Side-chain changes in a minibinder against methylated-DNA--protein-cysteine methyltransferase

The target was methylated-DNA--protein-cysteine methyltransferase: MKTAERVYRKLMEVPPGMVVSYGELARAAGLKNGQRAVGRIMSQNPYPVIVPCHRVVMSDGRLGGYGYGGATIKAGILESEGVRVEGGRIRDRSKMYRFPD

The starting minibinder was: MSKKFRERFEEFMEKYKDVPNEEIIKEVFKSADKVKDNDQLQSAAILLHVFRYILIQRYKKGLITDKEYKKYRKKYEEANKVIKKILEEFMDNN

Predicted starting complex, target first:
Amino acid sequence: MKTAERVYRKLMEVPPGMVVSYGELARAAGLKNGQRAVGRIMSQNPYPVIVPCHRVVMSDGRLGGYGYGGATIKAGILESEGVRVEGGRIRDRSKMYRFPD
Amino acid sequence: MSKKFRERFEEFMEKYKDVPNEEIIKEVFKSADKVKDNDQLQSAAILLHVFRYILIQRYKKGLITDKEYKKYRKKYEEANKVIKKILEEFMDNN
């Protein structure tokens, strides 16, 4: 299984209403120090919404970029899923998804 | 994101910017029904995203009611499930 597909499969486990950090997604996909690689894989994601790259955020809750219409669109999609975004940041720590070990 | 996927997104945005929500979601389901390869799958996913984006923008601008928004939000969730299942089948057959 290719690295990108492993990342996509893990990301598809994150339900609407939750978000995951680049670092946590990299950890769950078995990538050592893989935050940068996950970022690159997300920027190349050809399956928007169904592979929910809009749910990938920074560990401190900042949204970062989004290749399918920018950060404003990312925020709008997250809010439609029940995730409040204030000033480009998700402050509710309960929204941060963690994969089972 | 590759330049090809961005161009396809922009093409769909231009094509559907003035199209009623009901007609866009019909096209999403038609696109999903036609999927035979990865290119068609990617196109269906991008069109679904375009629908979601347009729906959210119309709602934020006050162009559709809460009732209309909830109706079409439900329809895009249905389409998402269909297209996601197709992707999972493609990946499982790899």
């Amino acid at each position: 299984m290719k690295t990108a597909e492993r990342v996509y499969r893990k990301l598809m486990e994150v339900p609407p209403g939750m978000v995951v950090s680049y670092g946590e997604l990299a950890r769950a996909a078995g990538l050592k120090n893989g935050q940068r690689a996950v970022g690159r894989i997300m920027s190349q994601n050809p399956y928007p919404v169904i592979v929910p790259c809009h749910r990938v955020v920074m560990s401190d809750g900042r949204l970062g970029g989004y290749g399918y219409g920018g950060a404003t669109i990312k925020a709008g999609i997250l809010e439609s899923e029940g995730v409040r975004v204030e000033g480009g940041r998700i402050r509710d720590r309960s929204k941060m998804y963690r994969f089972p070990d | 994101m590759s330049k090809k996927f961005r161009e396809r997104f922009e093409e769909f945005m231009e094509k559907y910017k003035d199209v009623p929500n009901e007609e866009i979601i019909k096209e999403v389901f038609k696109s999903a029904d036609k999927v035979k390869d990865n290119d068609q799958l990617q196109s269906a996913a991008i069109l679904l995203h375009v629908f979601r984006y347009i729906l959210i923008q119309r709602y934020k601008k006050g162009l559709i009611t809460d009732k209309e928004y909830k109706k079409y939000r439900k329809k895009y969730e249905e389409a998402n499930k269909v297209i996601k299942k197709i992707l999972e089948e493609f990946m499982d057959n790899n």

All structures and binding effects described here were inferred by computation, and none was measured.

The first step, R73Y in the binder's helix 4, reduced predicted binding. The arginine had only grazed target S80, and the tyrosine made similarly marginal contact with target S80 and E81. Losing a positive charge near the glutamate may have mattered, but such light contacts gave no clear explanation. The starting design remained the running best.

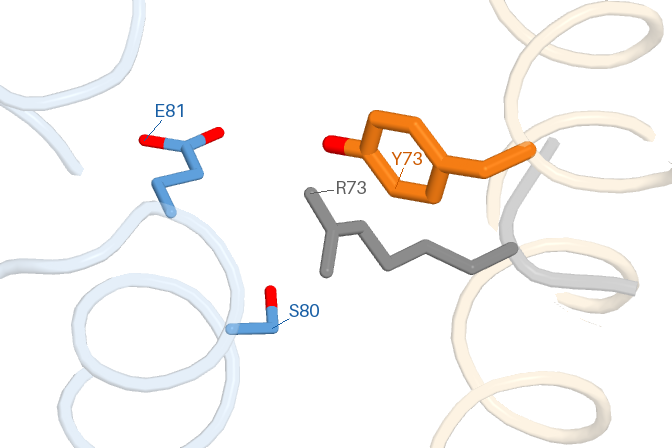
R73Y beside target S80 and E81, with the old side chain in gray, the new one in orange and target residues in blue. Here and below, any dashes link polar atoms that lie close in one sampled model; the discussion ignores those that don't recur across predictions.

F9Y, in helix 1, greatly improved predicted binding. Where the phenylalanine had hardly reached target Y68, the tyrosine rested against it. Elsewhere, binder L48 gained contact with target V49, and binder N80 formed a hydrogen bond to the V49 backbone. Tyrosine keeps the ring while adding a polar tip, which may have suited this spot beside a target loop and helped the binder settle. This variant became the running best.

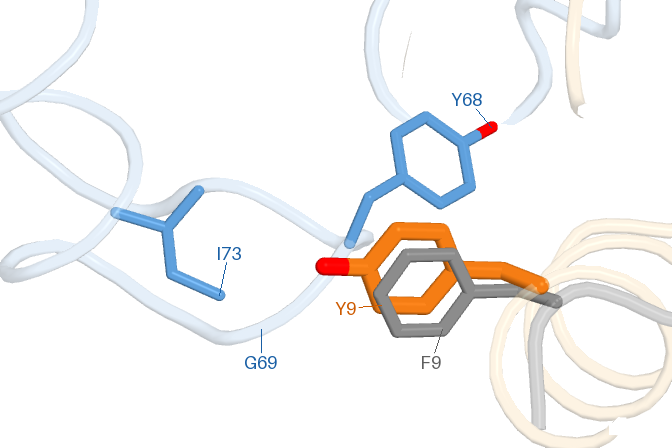
F9Y with target Y68, G69 and I73.

M91A, in helix 4, was expected to hurt badly and was dropped. The methionine had lain across E5, R9 and M12 on a target helix, and with alanine the binder could not be placed reliably. A methyl group was probably too short to cover that surface.

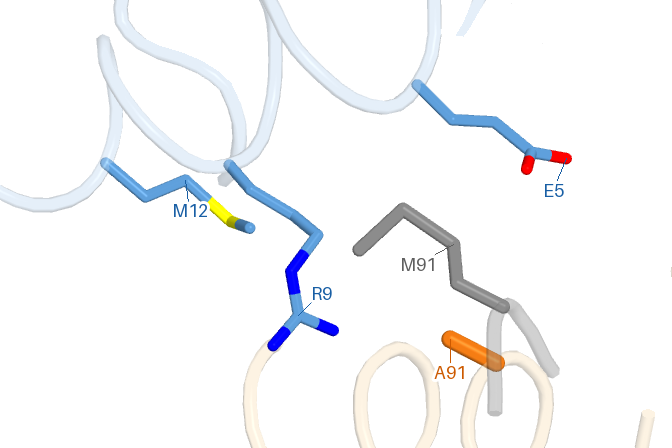
M91A with target E5, R9 and M12.

With H49Y, in helix 3, predicted binding was sharply reduced. The histidine had nestled among target P48, V49, Y66 and Y68, whereas the tyrosine touched target V49 and I77. Despite some gains elsewhere, binder F5, Y9 and I46 lost contact with target P46, Y68 and P48, respectively. The larger ring probably could not fit the same space, so histidine stayed.

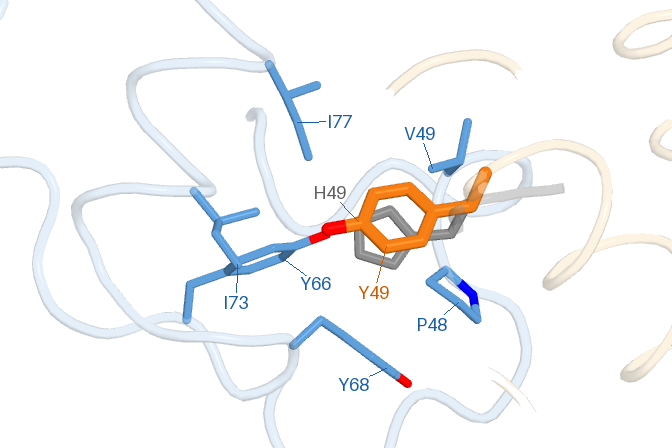
H49Y among target P48, V49, Y66, Y68, I73 and I77.

D92E, near the end of helix 4, was expected to reduce affinity and was not kept. The aspartate had formed a salt bridge with target R9, which the glutamate only brushed, and binder M91 lost contact with target M12. The charge was the same, so the extra methylene presumably put it in a less useful place.

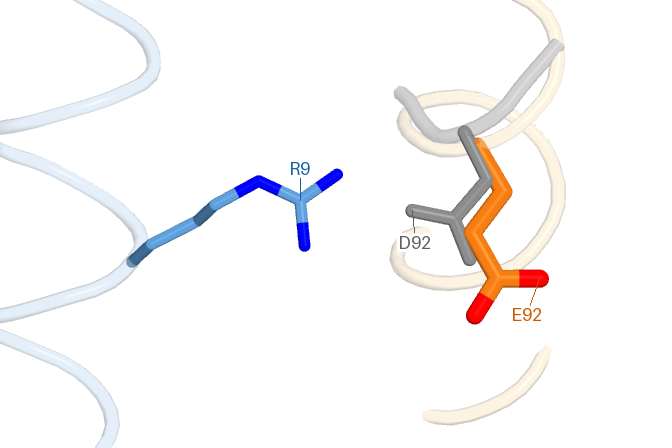
D92E beside target R9.

Y9I strongly reduced predicted binding. Isoleucine gave up the tyrosine's contact with target Y68 and found no consistent partner. Binder I46 and M91 also came away from target P48 and M12, and binder N80 lost its hydrogen bond. A shorter, branched side chain apparently could not stand in for the ring, and Y9 was retained.

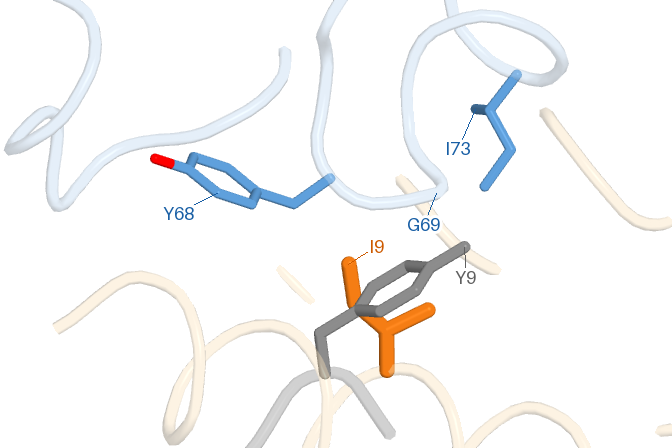
Y9I with target Y68, G69 and I73.

N38G, in helix 3, was expected to reduce affinity greatly and was set aside. The asparagine's hydrogen bond to target Y47 disappeared, as did the packing of binder Q42, I46 and L48 against target Y47, P48 and V49. Glycine has no side chain to make that bond, and its flexibility may also have loosened the helix.

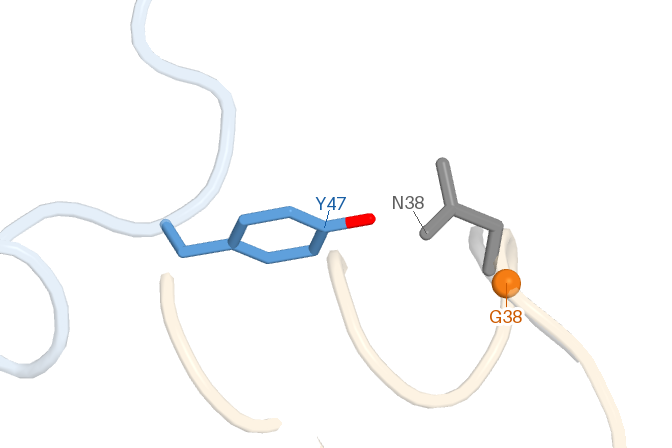
N38G beside target Y47.

One turn along that helix, Q42L greatly reduced predicted binding. The glutamine had rested on target P46 and Y47, but the leucine variant gave no trustworthy model of the complex, so its contacts could not be read. Branching or the loss of the polar amide may have been responsible. The running best stood.

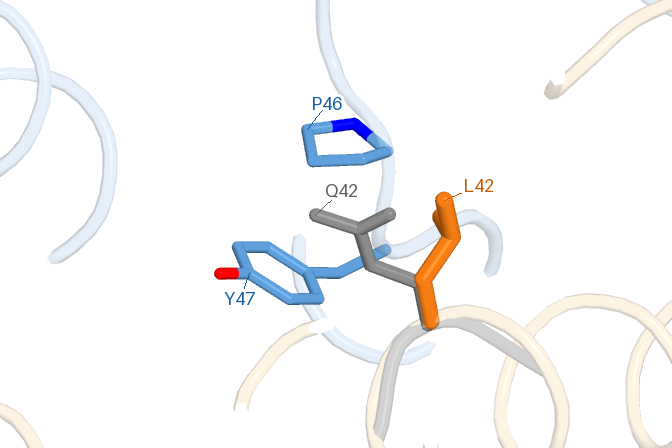
Q42L, overlaid on the earlier design's pose, with target P46 and Y47.

A45M, also in helix 3, was expected to hurt severely. Alanine had sat against target Y47, and methionine reached both Y47 and target I50. However, binder N38 lost its hydrogen bond to Y47, and binder Q42 lifted off target P46 and Y47. The added bulk seemed to prop the helix away from this loop, and alanine was kept.

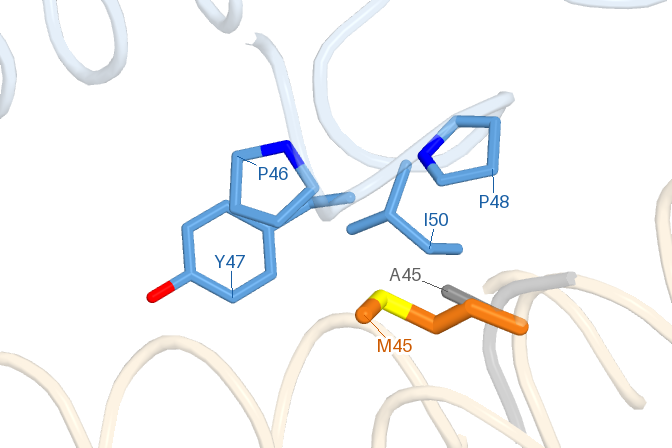
A45M with target P46, Y47, P48 and I50.

Y53V, farther along helix 3, was expected to enhance affinity. Both side chains lay against target I73, so the contacts did not explain the gain. A compact hydrocarbon may simply have matched the isoleucine without a large ring and hydroxyl to accommodate. The running best now carried F9Y+Y53V.

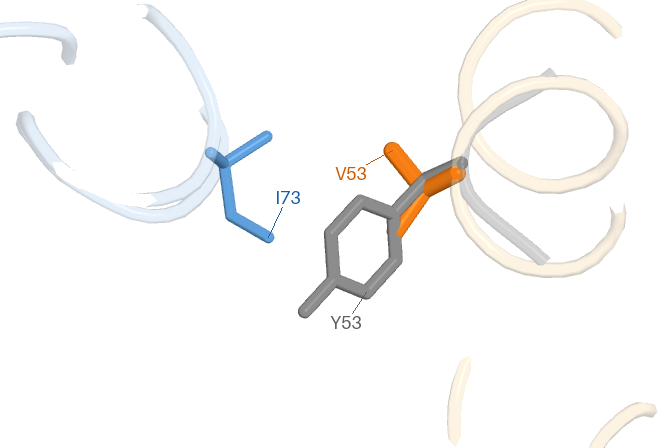
Y53V beside target I73.

Predicted binding was reduced by Q42M, which was not carried forward. Methionine held on to target P46 but lost Y47, and the hydrogen bonds from binder R52 to target S80 and from binder N80 to target V49 were lost. Together with the leucine result, this suggested that the position favored glutamine's polar end over a nonpolar chain of similar size.

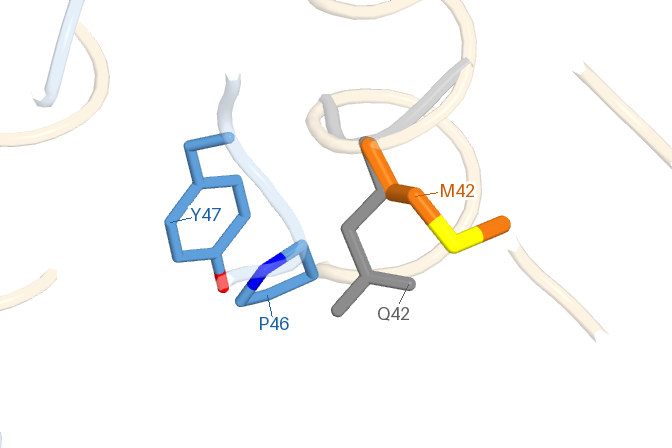
Q42M with target P46 and Y47.

D92G was expected to reduce affinity substantially. Glycine removed the salt bridge to target R9, and binder N80 lost its bond to the target V49 backbone. Since glutamate had also fared worse, both the charge and the reach of aspartate appeared to matter, and D92 stayed.

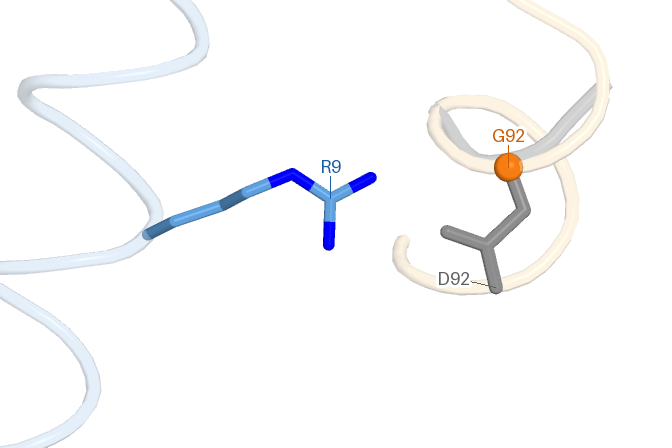
D92G beside target R9.

E88D, in helix 4, reduced predicted binding and was discarded. The glutamate had leaned on target M12, while the shorter aspartate only skimmed target R9 and M12. Binder M91 also lost its contact with M12. Aspartate is less favorable in helices than glutamate, which may have contributed.

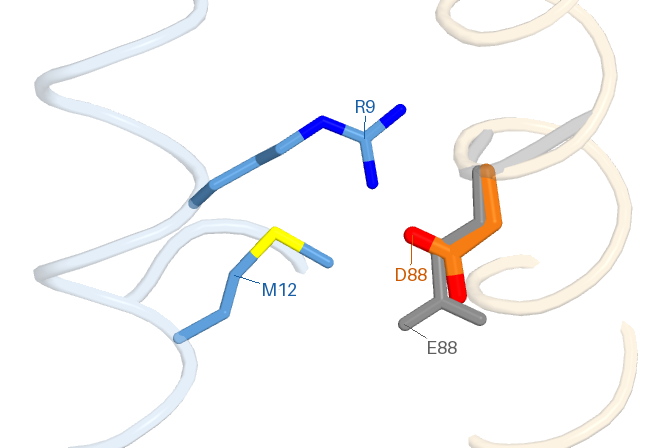
E88D with target R9 and M12.

H49D brought a large reduction in predicted binding. Aspartate still touched target P48 and V49 and made a hydrogen bond to target Y66. It lacked the histidine's packing against target Y66 and Y68, though, and its bond to the Y68 backbone. Nearby contacts were reshuffled, with binder F5 and I46 leaving Y68 and binder M13 meeting it. Given the tyrosine result, this site seemed to need a small, largely neutral ring, and H49 was retained.

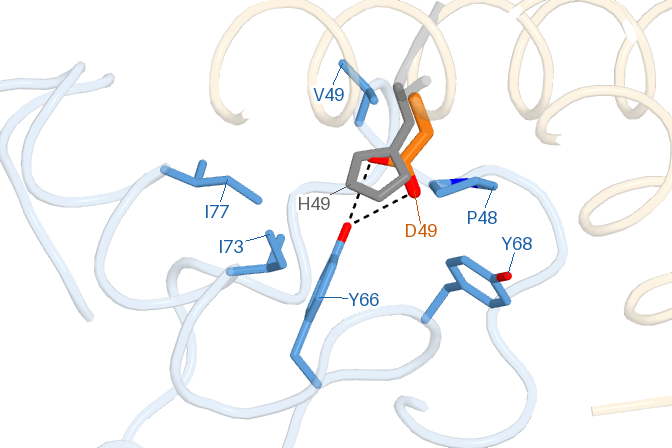
H49D among target P48, V49, Y66, Y68, I73 and I77.

M91Q was expected to hurt a great deal. Glutamine kept contact with target R9, including a hydrogen bond involving the backbone, but no longer covered target E5 or M12. Binder Y9, I46 and N80 lost contacts too. Glutamine is about as long as methionine, so nonpolar character probably mattered as well as reach. Methionine stayed.

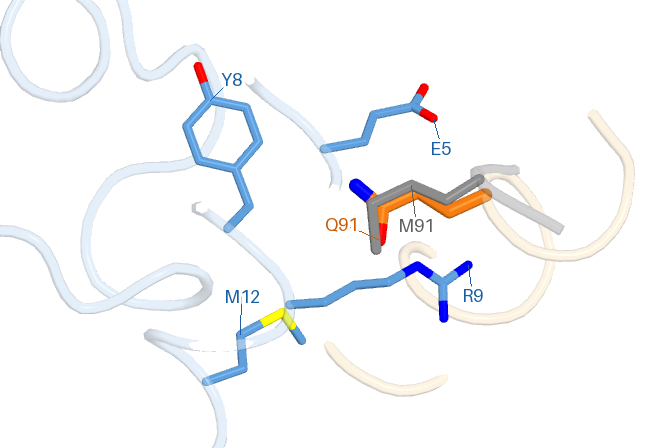
M91Q with target E5, Y8, R9 and M12.

E88K left predicted binding essentially unchanged, and the running best kept its glutamate. Lysine made no lasting contact with the target, and binder M91 again came off target M12. Similar losses had accompanied E88D, so they alone could not explain that result. Lysine and glutamate both sit well in helices, which may have counted for more than charge.

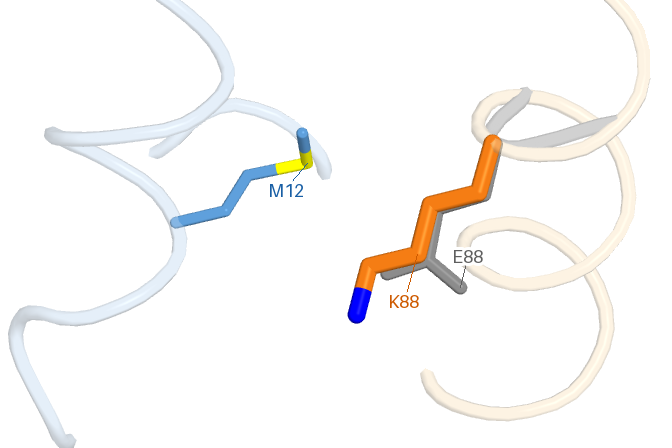
E88K beside target M12.

R52L, in helix 3, improved predicted binding and was carried forward. The arginine had made a hydrogen bond to target S80 and a salt bridge with target E81, but it also lay near the positive charge of target R55. Leucine packed against target I77 instead. Binder H49 switched its hydrogen bond from the target Y68 backbone to target Y66, and binder R73 settled against S80. Relief from repulsion and the nonpolar contact plausibly outweighed the lost polar bonds.

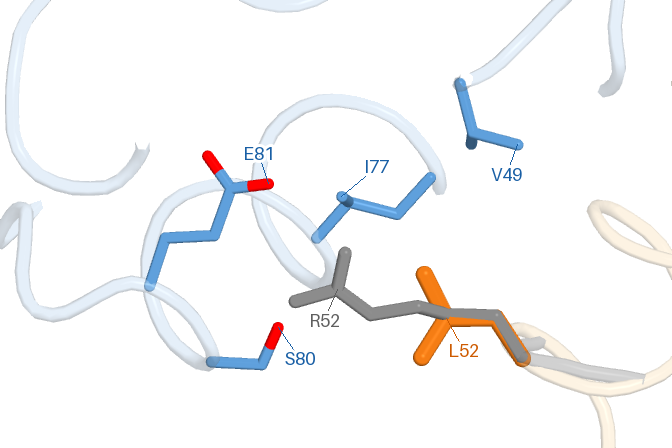
R52L with target V49, I77, S80 and E81.

The best design overall was F9Y+Y53V+R52L, with a confidently modelled interface and greatly improved predicted binding over the start: MSKKFRERYEEFMEKYKDVPNEEIIKEVFKSADKVKDNDQLQSAAILLHVFLVILIQRYKKGLITDKEYKKYRKKYEEANKVIKKILEEFMDNN

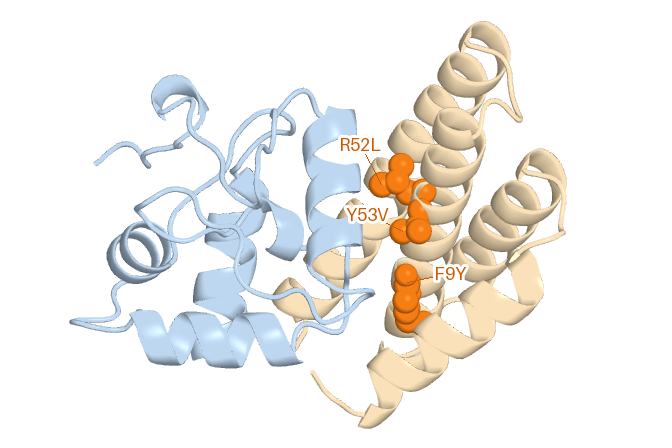
The whole final complex, with the target in pale blue, the binder in pale orange and side chains that differ from the start as orange spheres.

Taken together, the predictions favored a binder that fitted closely against the target loops at P46 to I50 and Y66 to G69. On the binder, that meant tyrosine at 9, asparagine at 38, glutamine at 42, a small alanine at 45 and histidine at 49. Facing target I73 and I77, they favored aliphatic side chains, with leucine at binder position 52 and valine at 53. The target helix bearing R9 and M12 was best met by a long nonpolar methionine at binder position 91 and a short acidic aspartate at 92.

The binder changes to avoid, on these predictions, were extra bulk at 45 or 49, leucine or methionine at 42, glycine at 38 or 92, and a small or polar residue at 91. Aspartate at 49 or 88, isoleucine at 9, tyrosine at 73 and even glutamate at 92 were also expected to hurt.